User: The target is a bacterial nucleoside diphosphate kinase regulator, and the binder is an antibody Fv.

Target sequence: MIKQNVPKEILITEANLKRLEGIIQYAPISNEHQKDNLERLSEDLERATVVDSKDIPPDVVTINSTLQIRDLDSGEEMMFTVVLPSNADVSQGRISLLAPVGSAVVGYRSGDVVEWCVPAGLKRLKIERVLYQPEAAGDLDE

Starting design: VH: QVQLVQSGAEVRKPGASVKVSCKASGDTFTRYLISWVRQAPGQGLEWMGGIVISTGKANYAQAFQGRVTITANESTSTAYMELSSLRSEDTAIYYCARLGISILAAYYWGAGTLVTVSS VL: DIQMTQSPSTLSASIGDRVTITCRASEGILDSLAWYQQKPGKAPKLLIYKASNLQSGAPSRFSGSGSGTDFTLTISSLQPDDFATYYCQQIYGPFETFGGGTKLEIK

How does this design sit?

Model: All structures and binding effects here are computed, not measured. Numbering is sequential along each chain; H: and L: mark the antibody's heavy and light chains, and unprefixed residues are the target's.

CDR-H2 lies against Leu131 and Tyr132, with H:Lys57 reaching Glu142. CDR-H3 meets Gln68, Glu77, Glu128 and Arg129 on the target's strands. CDR-L3 covers loop residues Pro58, Asp59 and Ser110, while L:Glu96 pairs with Arg129 and, from CDR-L2, L:Lys50 pairs with Glu128. This is the baseline until a mutant betters it.

User: What about phenylalanine in place of both H:Ile101 and L:Pro94?

Model: H:Ile101 rests against Gln68 and hydrogen-bonds to it through the backbone; L:Pro94 lies against Pro58. The mutant is predicted to impair binding greatly. No reliable pose emerges, so crowding by either ring is only a guess.

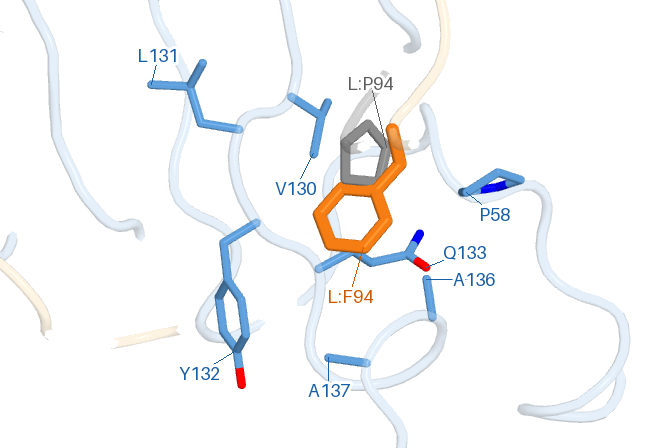
Phenylalanine (orange) in place of L:Pro94 (gray), with target residues including Pro58 and Leu131 in blue. Only one of the repeated predictions is pictured each time, with dashes for its possible hydrogen bonds; the discussion ignores those that don't recur across predictions.

User: And leucine in place of H:Ala58, with lysine in place of L:Tyr92?

Model: H:Ala58 grazes Tyr132 and Ala137; L:Tyr92 hydrogen-bonds to Asp59 and leans on it and Ser110. This pair is predicted to impair binding. Lysine gains a salt bridge to Asp59 but approaches the positive Arg109, and L:Gly93 loses its backbone bond to Arg129. Those costs may outweigh the gain.

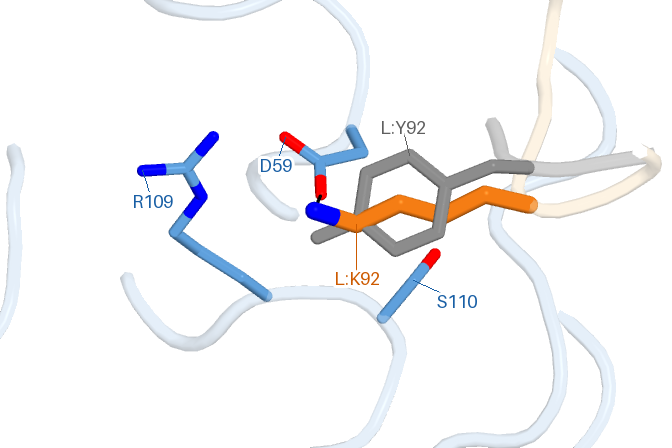
Lysine in place of L:Tyr92, beside Asp59, Arg109 and Ser110.

User: How about isoleucine in place of L:Pro94 and methionine in place of L:Phe95?

Model: Both original residues contact Pro58, and L:Phe95 also meets Ala136. The substitutions are predicted to impair binding severely, leaving no dependable pose. The loop may need proline's rigidity, the aromatic ring, or both.

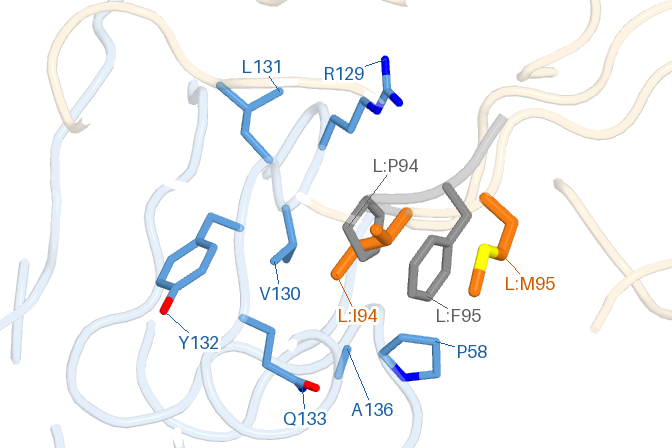
Isoleucine in place of L:Pro94 and methionine in place of L:Phe95, near Pro58 and Ala136.

User: What of leucine in place of H:Ile101 and valine in place of L:Gly93?

Model: The old backbones hydrogen-bond to Gln68 and Arg129, respectively. This mutant is predicted to impair binding. Leucine keeps its bond and adds contact with Met79, whereas valine meets Pro58 but loses the Arg129 bond, a possible cause.

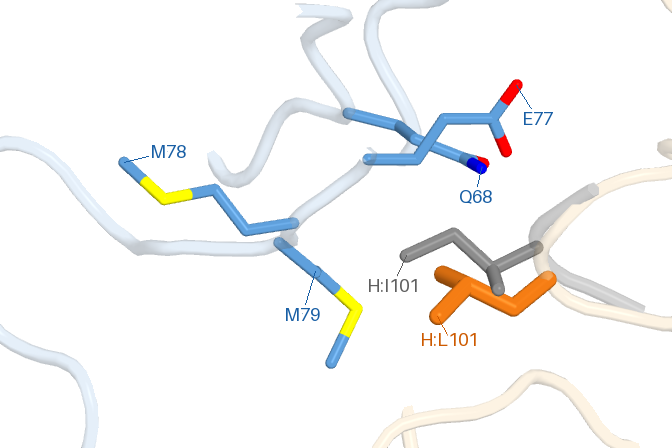
Leucine in place of H:Ile101, near Gln68 and Met79.

User: And leucine in place of L:Ile91, with asparagine in place of L:Gly93?

Model: L:Ile91 only brushes Arg129, the partner of L:Gly93. Predicted binding is essentially unchanged, so the starting design remains the baseline. Both new residues make backbone bonds to Arg129, and asparagine lies against Pro58 and Asp59, but the extra contacts bring no evident benefit.

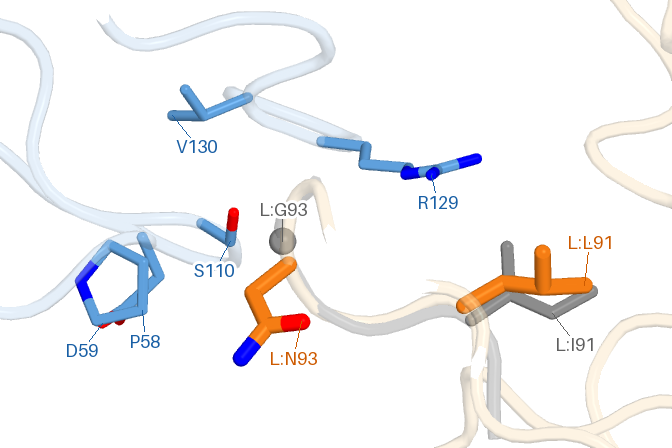
Leucine in place of L:Ile91 and asparagine in place of L:Gly93, near Pro58, Asp59 and Arg129.

User: What about glutamate in place of H:Lys57 and serine in place of L:Pro94?

Model: H:Lys57 lies along Tyr132 and forms a salt bridge with Glu142; L:Pro94 meets Pro58. The combination is predicted to impair binding sharply. Its placement is uncertain, but glutamate could repel Glu142, and serine could loosen the loop.

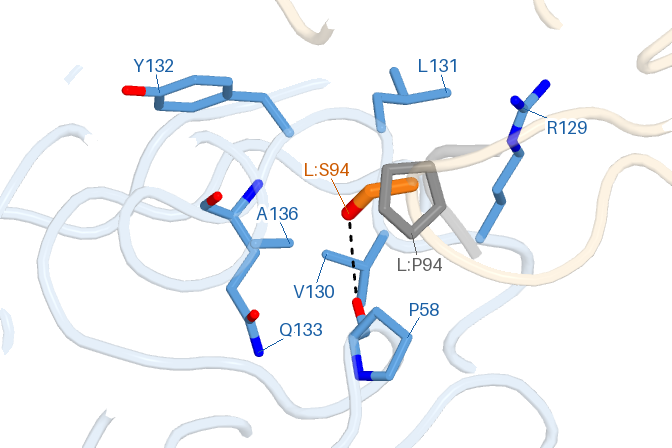
Serine in place of L:Pro94, near Pro58 and Leu131.

User: And aspartate in place of H:Asn59, with serine in place of H:Ile101?

Model: H:Asn59 hydrogen-bonds to the Leu131 backbone, and H:Ile101 engages Gln68. These substitutions are predicted to impair binding greatly, with no trustworthy pose. Losing asparagine's hydrogen-bond donor or isoleucine's nonpolar bulk might be responsible.

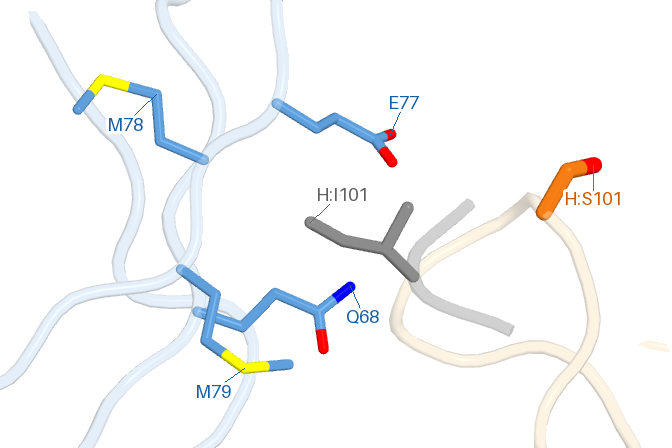
Serine in place of H:Ile101, overlaid on the baseline's pose near Gln68 and Met79.

User: How about histidine in place of H:Ile101 and tryptophan in place of L:Pro94?

Model: The original residues contact Gln68 and Pro58, respectively. This mutant is predicted to impair binding severely and cannot be placed reliably. Every mutant lacking L:Pro94 shares that fate, suggesting the proline matters, although it never changes alone.

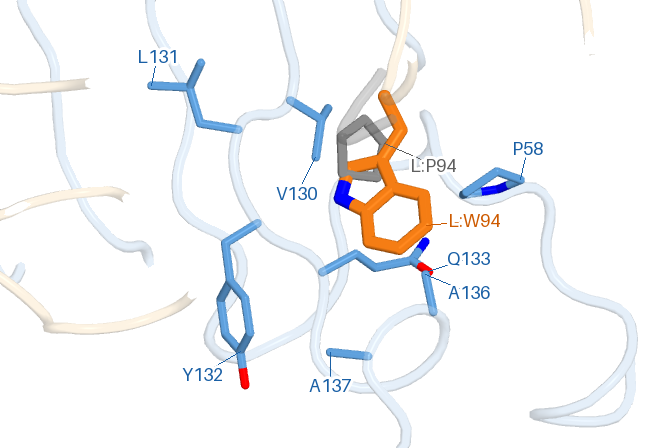
Tryptophan in place of L:Pro94, near Pro58, Tyr132 and Ala136.

User: What of asparagine in place of H:Ser54 and tyrosine in place of L:Ile91?

Model: H:Ser54 skims Met79, and L:Ile91 skims Arg129. The pair is predicted to improve binding, and both substitutions join the baseline. Tyrosine settles against Arg129, its backbone and that of H:Leu104 bond to the arginine, and asparagine merely grazes Gln92. Closer engagement of Arg129 may help, but the earlier leucine makes similar contacts without a gain, so that explanation is incomplete.

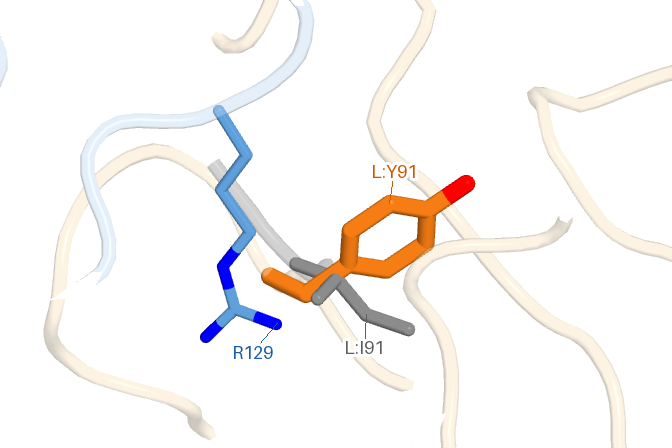
Tyrosine in place of L:Ile91, beside Arg129.

User: And serine in place of H:Phe29?

Model: H:Phe29 has no lasting contact with the target. The substitution is predicted to improve binding and is carried forward. Serine makes no lasting contact either, but H:Arg31 gains a hydrogen bond to the Ser91 backbone. Removing the ring may let CDR-H1 shift.

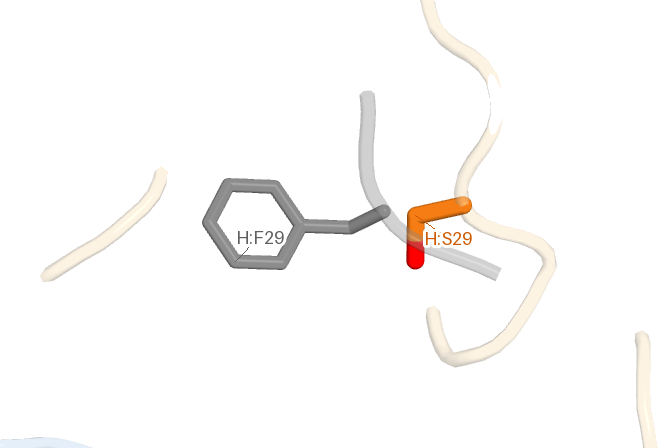
Serine in place of H:Phe29, with no target residue close enough to draw.

User: What about serine in place of L:Tyr91 and phenylalanine in place of L:Tyr92?

Model: L:Tyr91 lies against Arg129, and L:Tyr92 hydrogen-bonds to Asp59. Binding is predicted to stay about level, and the baseline stands. Serine keeps the backbone bond to Arg129, while phenylalanine loses the Asp59 bond but still covers Asp59 and Ser110. Neither the first tyrosine's ring nor the second's hydroxyl seems essential.

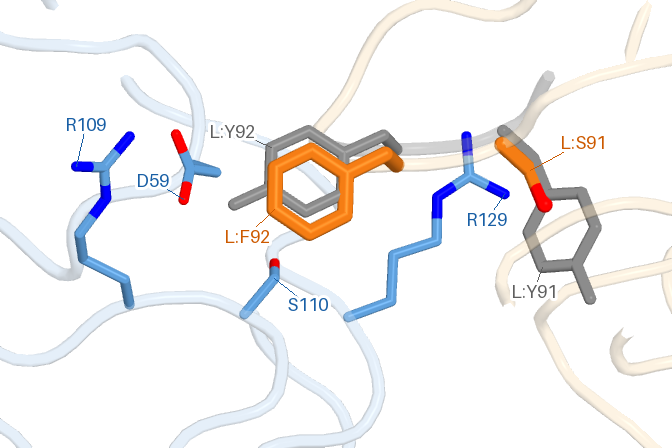
Serine in place of L:Tyr91 and phenylalanine in place of L:Tyr92, near Asp59, Ser110 and Arg129.

User: How about glutamate in place of H:Leu99 and threonine in place of H:Ile103?

Model: H:Leu99 lightly brushes Arg129 and Leu131; H:Ile103 has no persistent target contact. Together the substitutions are predicted to improve binding, giving a new baseline. Glutamate grazes Gln68, Met79 and Leu131, and threonine stays unengaged. L:Glu96 gains packing against Arg129, but H:Leu33 leaves Leu131 and H:Leu104 loses its Arg129 bond. These contacts do not explain the gain.

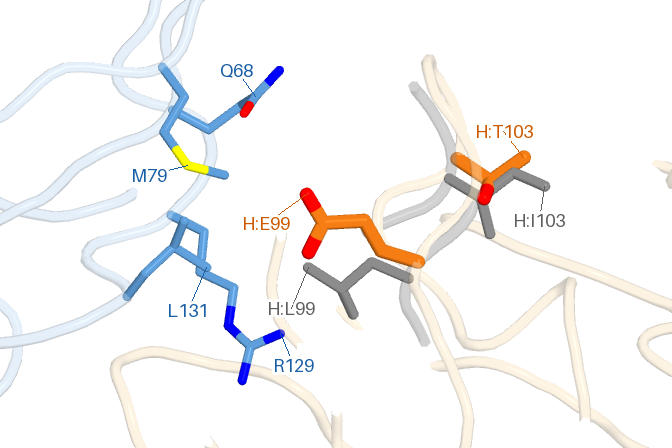
Glutamate in place of H:Leu99 and threonine in place of H:Ile103, with Gln68, Met79, Arg129 and Leu131.

User: And tryptophan in place of H:Lys57, with leucine in place of H:Glu99?

Model: H:Lys57 holds Tyr132 and Glu142, while H:Glu99 makes only glancing contacts. The mutant is predicted to impair binding greatly. Tryptophan rests on Asn64 and Tyr132 but cannot form the salt bridge, and leucine again brushes Arg129 and Leu131. The lost charge pair is a plausible cause, though the reversion may contribute.

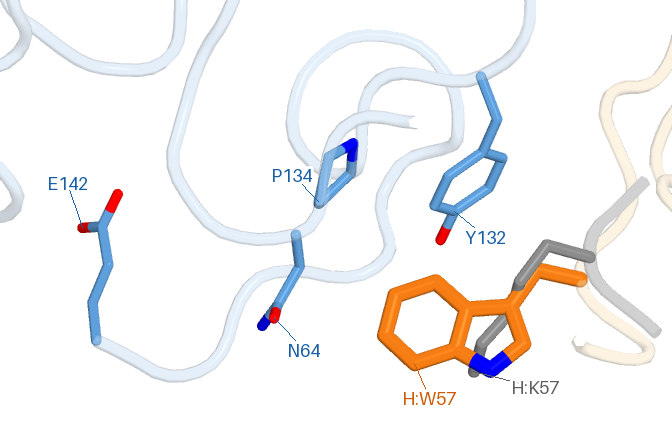
Tryptophan in place of H:Lys57, near Asn64, Tyr132 and Glu142.

User: What of leucine in place of H:Tyr32 and histidine in place of L:Gly93?

Model: H:Tyr32 just reaches Met79, and the L:Gly93 backbone bonds to Arg129. This pair is predicted to impair binding sharply. Histidine keeps that bond and meets Pro58, while leucine has no stable contact. Despite some new contacts elsewhere, H:Arg31 loses Ser91 and H:Leu104 loses Gln68, so either substitution may be shifting the heavy-chain loops.

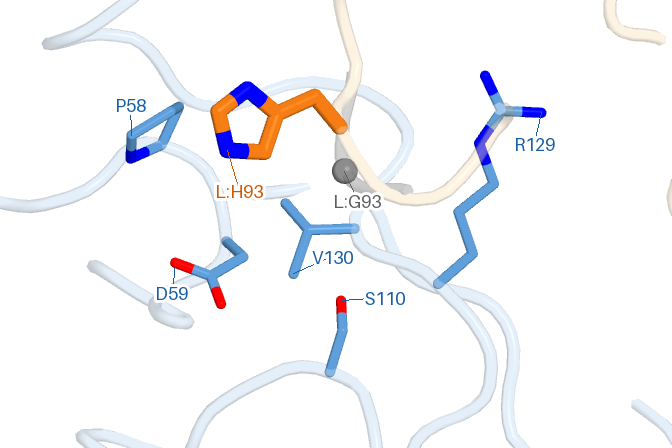
Histidine in place of L:Gly93, near Pro58, Asp59 and Arg129.

User: Which design is best overall?

Model: The baseline carrying H:Ser29, H:Asn54, H:Glu99, H:Thr103 and L:Tyr91. Together these are predicted to improve binding greatly over the start, with a confidently modelled interface.

Final design: VH: QVQLVQSGAEVRKPGASVKVSCKASGDTSTRYLISWVRQAPGQGLEWMGGIVINTGKANYAQAFQGRVTITANESTSTAYMELSSLRSEDTAIYYCAREGISTLAAYYWGAGTLVTVSS VL: DIQMTQSPSTLSASIGDRVTITCRASEGILDSLAWYQQKPGKAPKLLIYKASNLQSGAPSRFSGSGSGTDFTLTISSLQPDDFATYYCQQYYGPFETFGGGTKLEIK

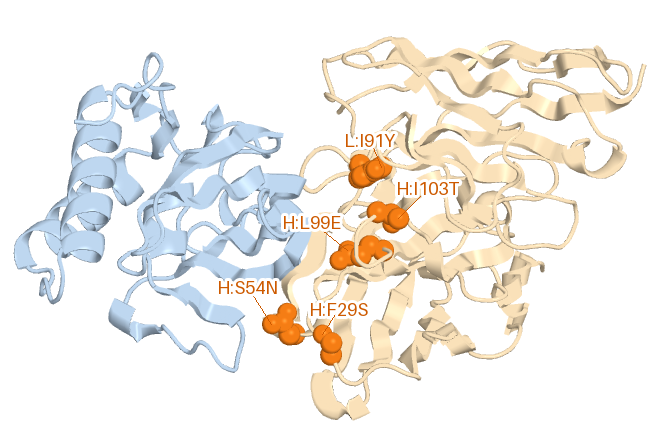
The whole final complex, with the target pale blue, the binder pale orange and the substituted side chains as orange spheres.

User: What does this target want from a binder?

Model: The predictions favor complementary charges: H:Lys57 for Glu142, L:Lys50 for Glu128 and L:Glu96 for Arg129, which also bonds to the backbones of L:Tyr91 and L:Gly93. They favor hydrogen-bond donors at H:Arg31 and H:Asn59 for the target's backbone, and an aromatic ring at L:Tyr92. Nonpolar packing comes from H:Val52 on Thr66, H:Leu104 on Gln68 and Glu128, and L:Pro94 and L:Phe95 on Pro58. Away from the interface, they prefer the small H:Ser29, the only substitution assessed alone.

They argue against replacing L:Pro94, H:Lys57 or H:Ile101, putting lysine near Arg109, or putting valine or histidine in place of L:Gly93, though each caution rests on paired substitutions.